# Interface replacements in a minibinder against HigB

The starting design was a 94-residue helical minibinder that laid its first two helices against strands and loops of the mRNA interferase HigB from Bacteroidota. All structures and binding effects described here were computed, not measured.

Target sequence: MVIIKQKTLHEYYIKYPEAKIAIAEWASKTESSNWANFMEVKSVFNSVDYVGDNRFVFNIKGNHYRMVAMIFFSVRTVYIRWFGAHSEYEKINVSKI

Starting design: NKLSKKERKRKMKALKKAGKVFMKYRKEAVKLMKDNVGLLESDEEEEEAADLAMKFSKAYNKQLVKAGKKSVKAIKKRVKDLKKFFKKRKKKAQ

In silico complex, binder last:
């Protein structure tokens, strides 16, 4: 997959240093994948959820963090929308970010 | 209205041809994204690239069920939009 906003991961590493390794593993697995559909995403990231509007929510470092990305399967593109702690995720509207 | 054997054969040939062209443009769009995503420097550039990728994906998914010349034209236009956007970014980076 092609990841847009991969440079923004450095900002997340600074803000959440305990998540750095888990974010890097997510990015590495995503880049090495060639997902055509949601079932293929779920085969790599079993806990992934689809929340509408091409938005997918990943658990990062167990349940501690959430990654929100849009996925455009036909063009093999992942667009990072948001990353934060689980408690922060409960406060956002995922359809607006 | 039940299609004749000749009409069914003609329709199947058109569907095969359209499917090959859809796959060609899909592969081209993927290559454009893979080769050029590293040229994106600003949030505005990243957002525009993502919007173009989304527009391609919507057109591709919508046209996958429809076979025909008009469907191919829509997919070709979205590839052209991606090429034009990244061509400008390559000139800026040089």
């Amino acid at each position: 997959m092609v990841i847009i906003k991969q440079k923004t991961l450095h900002e997340y590493y600074i803000k959440y240093p305990e998540a750095k390794i888990a974010i890097a593993e997510w990015a590495s697995k995503t880049e090495s994948s060639n997902w055509a559909n949601f079932m293929e995403v779920k085969s790599v990231f079993n806990s992934v959820d689809y929340v509408g509007d091409n938005r997918f929510v990943f658990n990062i470092k167990g349940n501690h963090y959430r990654m929100v990305a849009m996925i455009f399967f036909s063009v093999r593109t992942v667009y990072i929308r948001w990353f934060g702690a689980h408690s922060e995720y409960e406060k956002i509207n995922v359809s607006k970010i | 209205n039940k299609l004749s054997k000749k009409e069914r054969k003609r329709k199947m040939k058109a569907l095969k041809k359209a499917g090959k062209v859809f796959m060609k443009y899909r592969k081209e769009a993927v290559k454009l994204m893979k080769d050029n995503v590293g040229l994106l420097e600003s949030d505005e550039e990243e957002e525009e690239a993502a919007d173009l990728a989304m527009k391609f994906s919507k057109a591709y998914n919508k046209q996958l069920v429809k076979a025909g010349k008009k469907s191919v034209k829509a997919i070709k236009k979205r590839v052209k939009d991606l090429k034009k956007f990244f061509k400008k970014r390559k000139k800026k980076a040089q």

On binder helix 1, M33, K34 and V37 covered the target strand bearing V2 and I4, while R26 and V30 met target S74 to R76. On helix 2, E46 hydrogen-bonded to the backbone of target K5, and A50 and A53 rested on target Y79 and T77. Binder M54, F56, S57 and Y60 lined target F72, S74 and V75.

## R26W, V30Y, A53Q

The mutant with R26W, V30Y and A53Q ranked far worse than the starting design. Binder R26 had lain near the like-charged target R76, but any relief from removing that charge went unrewarded, and no reliable complex emerged. Bulkier groups facing target V75, R76 and T77 may have crowded the interface.

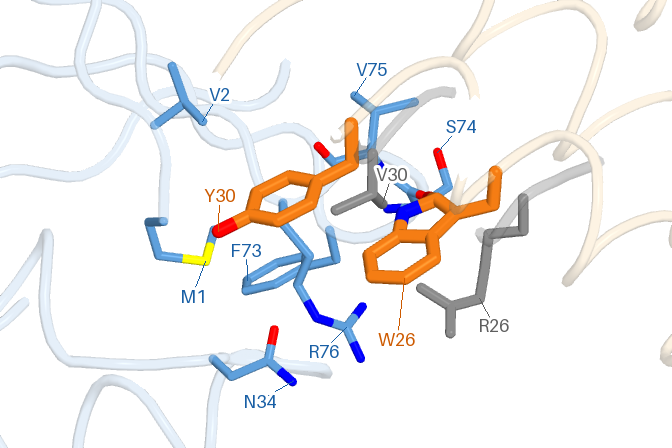
R26W and V30Y near target S74, V75 and R76, with old side chains gray, new ones orange and target residues blue. In every panel, a dashed line is a polar contact in that particular model; the text counts only contacts that most of the models share.

## K34E, L40V, E46D, M54L

Predicted affinity fell sharply with K34E, L40V, E46D and M54L. The mutant's placement was uncertain, so its contacts offered no explanation. One possibility was that aspartate, a carbon shorter than binder E46, could not reach the backbone of target K5.

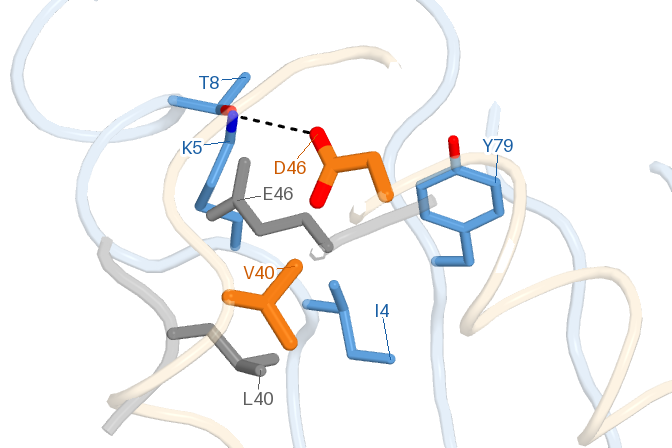
E46D and L40V beside target I4, K5 and T8.

## K34W, A53M, S57R, Y60T

Together, K34W, A53M, S57R and Y60T were predicted to impair binding severely. Binder A53 had touched target T77, and S57 had hydrogen-bonded to target S74. Long side chains perhaps overfilled these sites, though there was no trustworthy pose to check.

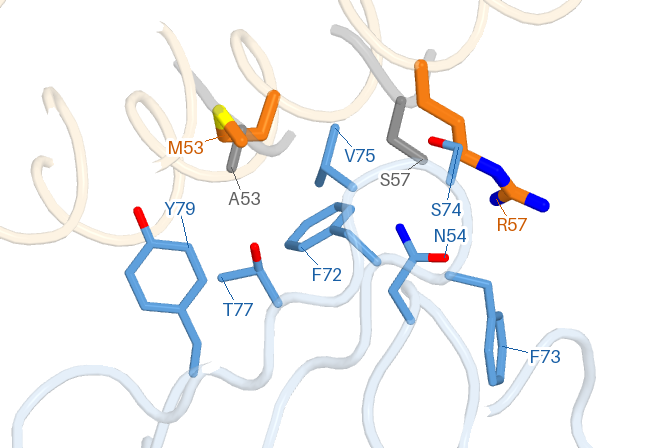
S57R and A53M with target F72, S74 and T77.

## M33V, V37F, E46W, A50L

The combination M33V, V37F, E46W and A50L ranked far worse. It reshaped the surface covering target V2, I4 and Y79 and removed the carboxylate that had accepted a hydrogen bond from target K5. No dependable arrangement replaced the old one.

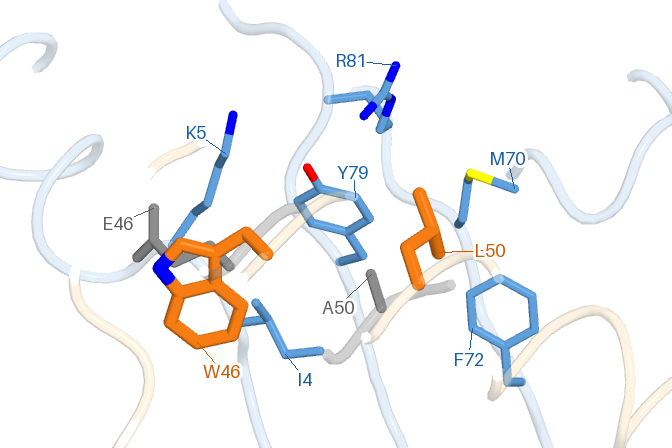
A50L and E46W near target I4, K5 and Y79.

## R26K, V30S, M54E, Y60F

Predicted affinity was lower with R26K, V30S, M54E and Y60F. Binder K26 and F60 still touched target S74, and E54 still lay against target F72. However, S30 kept target R76 but lost V75, and binder M33 lost target V2. Thinner hydrophobic packing plausibly outweighed a new contact between binder F56 and target S74.

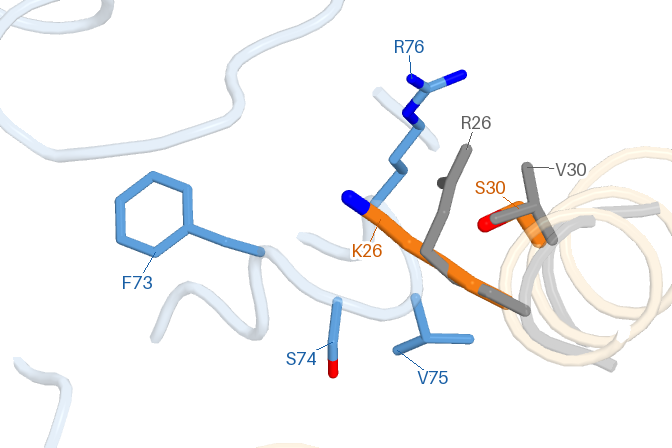
V30S and R26K facing target S74, V75 and R76.

## V30D, A50S, F56L, Y60V

With V30D, A50S, F56L and Y60V, predicted affinity dropped steeply, and the binding mode was unresolved. Binder V30 and F56 had both packed against target V75. A charge and a smaller hydrophobe probably suited that nonpolar side chain poorly.

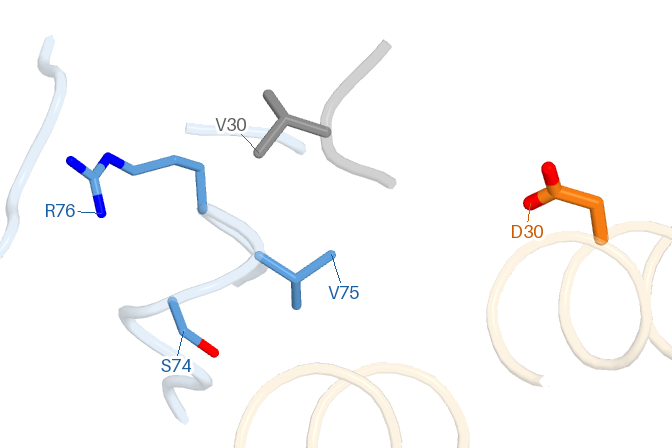
V30D laid onto the earlier pose, near target S74, V75 and R76.

## A29M, K34L, A53M, M54V

The A29M, K34L, A53M and M54V mutant ranked far below the start and could not be placed with confidence. Methionine may have been too large opposite target T77, and valine, a poor helix former, too short to reach target F72.

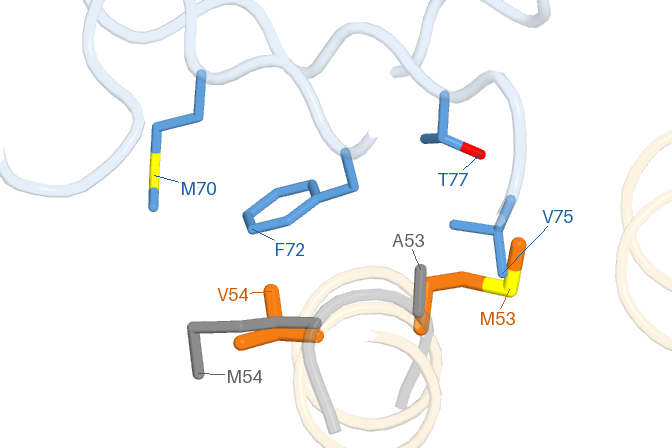
A53M and M54V beside target F72, V75 and T77.

## L40A, D43H, A49I, A50I

L40A, D43H, A49I and A50I gave much lower predicted affinity. Binder A49 had grazed target I4, and A50 had rested on target Y79. Two branched isoleucines might have held helix 2 off these strands, but the new geometry was too uncertain to tell.

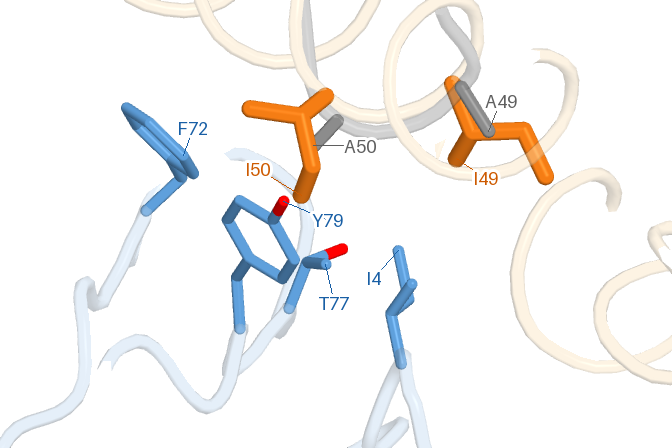
A50I and A49I near target I4, F72 and Y79.

## R26L, M54K, S57D, S71V

A large fall in predicted affinity followed R26L, M54K, S57D and S71V. The first three altered residues touching target F72 or S74, whereas binder S71 had no lasting contact. Without a credible complex, the cause stayed open.

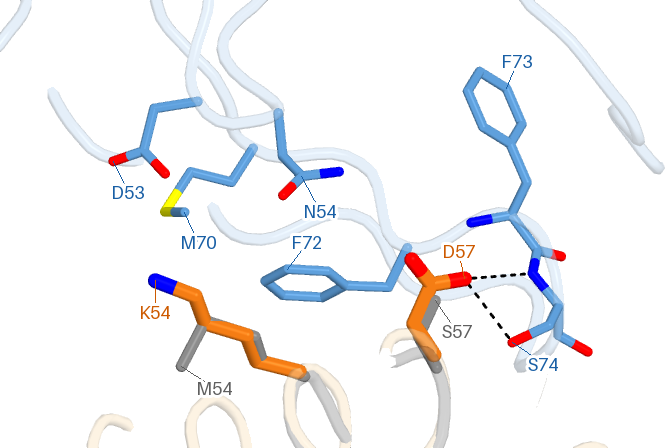
S57D and M54K with target N54, F72 and S74.

## G19T, E46Q, M54E, S57D

Predicted affinity rose with G19T, E46Q, M54E and S57D, and this mutant became the best design so far. Binder D57 kept serine's contacts with target F72 and S74 and added a hydrogen bond to the S74 backbone, as a carboxylate with two accepting oxygens can. Binder Q46 and E54 preserved their predecessors' contacts, and T19 made no steady one.

The added bond was a plausible contributor, but S57D and M54E had each appeared in a poorer mutant, so the accompanying replacements evidently mattered.

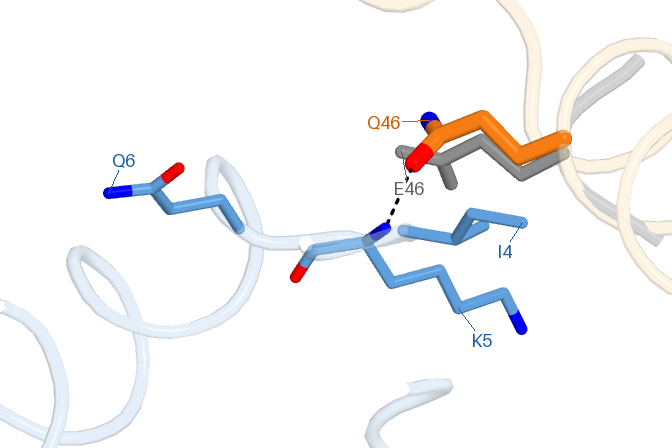
E46Q beside target I4, K5 and Q6.

## L40K, E47N, A50G

Adding L40K, E47N and A50G gave a mutant that ranked worse than the best design so far. Binder N47 gained hydrogen bonds to target K5 and Y79, but position 40 lost its backbone hydrogen bond to target K7, and G50 only brushed target Y79. Those losses, or glycine's tendency to loosen helices, may have outweighed the gains.

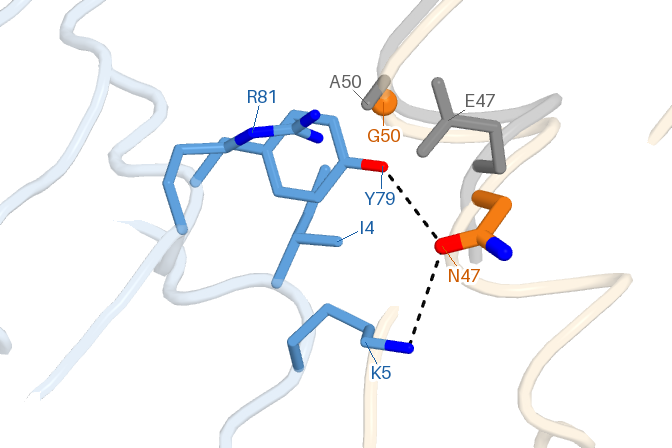
A50G and E47N near target I4, K5 and Y79.

## L64D, S71A, A93L

L64D, S71A and A93L were predicted to improve binding and were carried forward. None of these loop and helix 3 positions touched the target steadily before or after, so contacts did not explain the gain. An effect on the binder's own fold was possible, since alanine favors helices more than serine does.

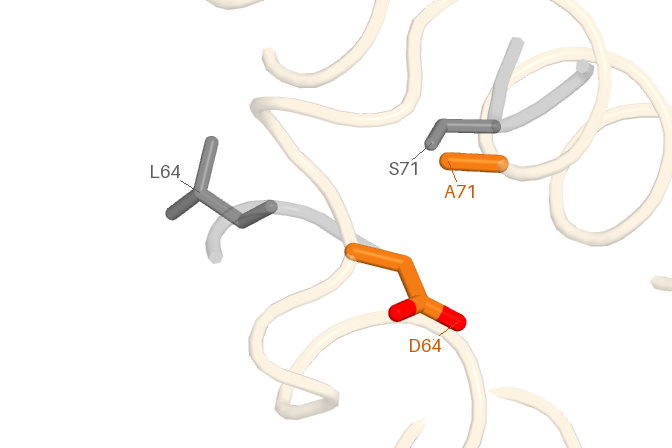
L64D and S71A, with the old binder laid onto the new pose and no target residue close enough to draw.

## A29M, K34L, Q46E, E47Y

Predicted affinity fell with A29M, K34L, Q46E and E47Y. Binder E47 had formed a salt bridge with target K5, whereas Y47 merely skimmed target Y79 and R81. The pose shifted, moving position 34 from target V2 to Q6 and bringing binder F22 and M23 onto target V75. Losing the charge pair may have cost more than binder E46 gained by also bonding to the backbone of target Q6.

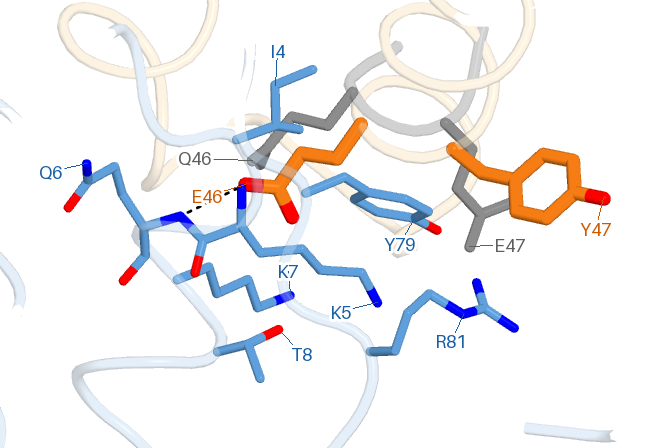
Q46E and E47Y with target K5, Q6, Y79 and R81.

## R26K, A50R, E54M, D57F

The mutant carrying R26K, A50R, E54M and D57F ranked far worse and had no convincing pose. Phenylalanine could not reproduce the hydrogen bonds from binder D57 to target S74, and arginine was probably too large for alanine's place against target I4 and Y79.

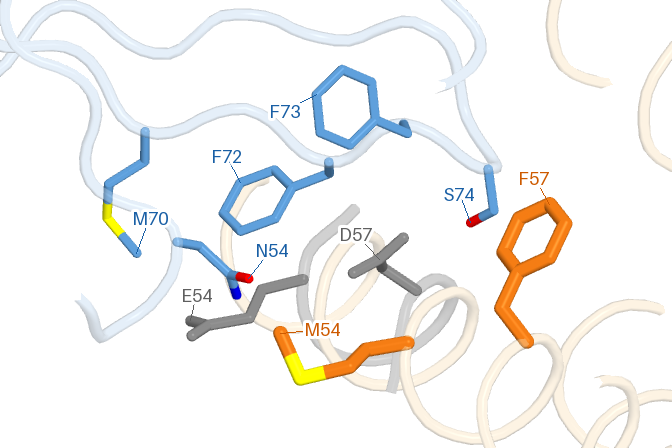
D57F and E54M laid onto the earlier pose, near target F72 and S74.

## S42T, Q46K, E54M, K88E

S42T, Q46K, E54M and K88E left predicted affinity about the same and were not kept. Binder K46 packed against target I4 and K5 without glutamine's hydrogen bond, M54 retained target F72, and T42 and E88 had no steady partners. New contacts from binder V37 to target I4 and from binder E47 to target Y79 may have offset the missing bond.

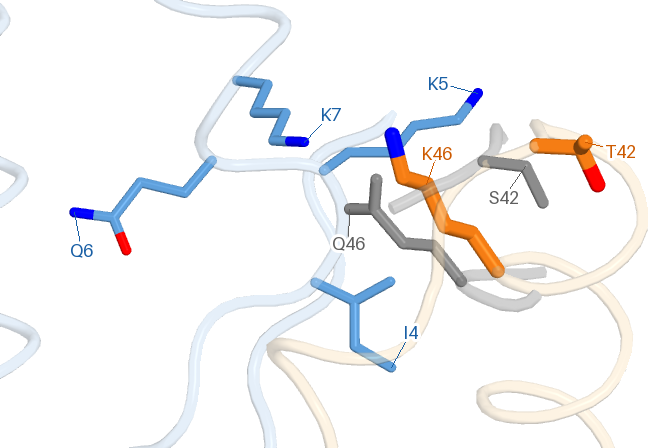
Q46K and S42T near target I4, K5 and K7.

## K34D, G38D, K55E, K88E

With K34D, G38D, K55E and K88E, the mutant ranked better, and all four replacements were kept. Only position 34 touched the target steadily, trading target V2 for Q6. As the pose shifted, binder F22 and M23 took over target V75 from binder V30, and binder R26 left target S74 and the like-charged R76.

Added negative charge may have suited a site bearing target K5, K7, R76 and R81. The shift alone seemed insufficient, because the lower-ranked mutant containing E47Y had moved similarly.

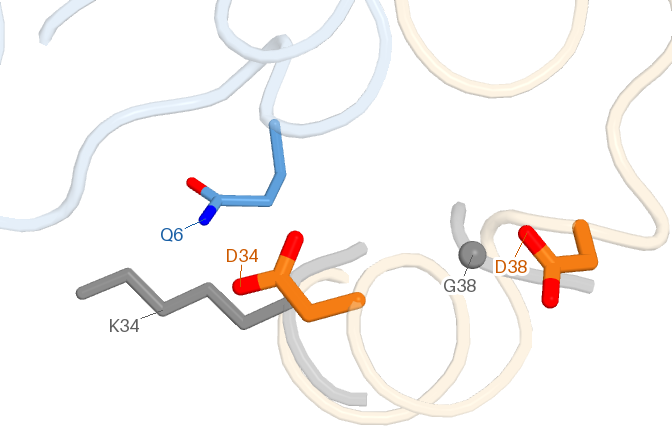
K34D and G38D near target Q6, with the old binder laid onto the new pose.

## What the predictions favor against HigB

That last mutant was the best overall, ranking far better than the start with a confidently predicted interface. It carried G19T, K34D, G38D, E46Q, M54E, K55E, S57D, L64D, S71A, K88E and A93L.

Final design: NKLSKKERKRKMKALKKATKVFMKYRKEAVKLMDDNVDLLESDEEQEEAADLAEEFDKAYNKQDVKAGKKAVKAIKKRVKDLKKFFKERKKKLQ

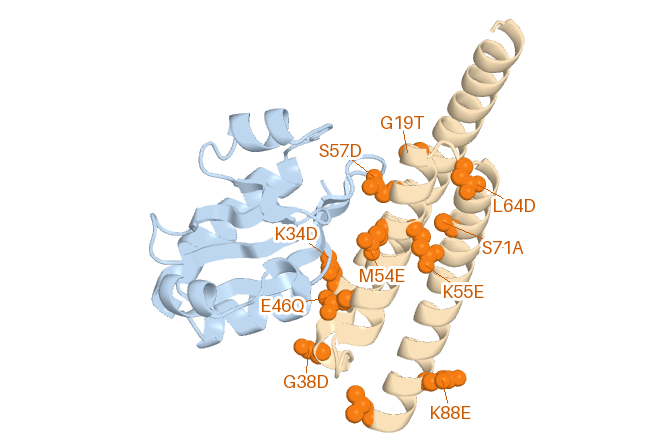
The final complex, with the target pale blue, the binder pale orange and side chains that differ from the start as orange spheres.

The predictions favor hydrophobic cover for target V75, from binder F22, M23 and F56, and for target V2 and I4, from binder V30. Around target S74, they favor a short hydrogen-bond acceptor such as binder D57, with Y60 packed alongside. Polar contacts complete the final interface: binder R26 bonds to target T77 and the V75 backbone, and binder D43 pairs with target K5. Binder positions 46 and 54 appear more tolerant, accepting glutamine or lysine and glutamate or methionine, respectively.

The predictions also favor a more acidic binder that keeps alanine at positions 50 and 53, against target Y79, F72 and T77. They argue against bulk at those two positions, glycine at 50 and polar residues at 30. Every mutant combined several replacements, so these preferences remain inferences from groups of changes.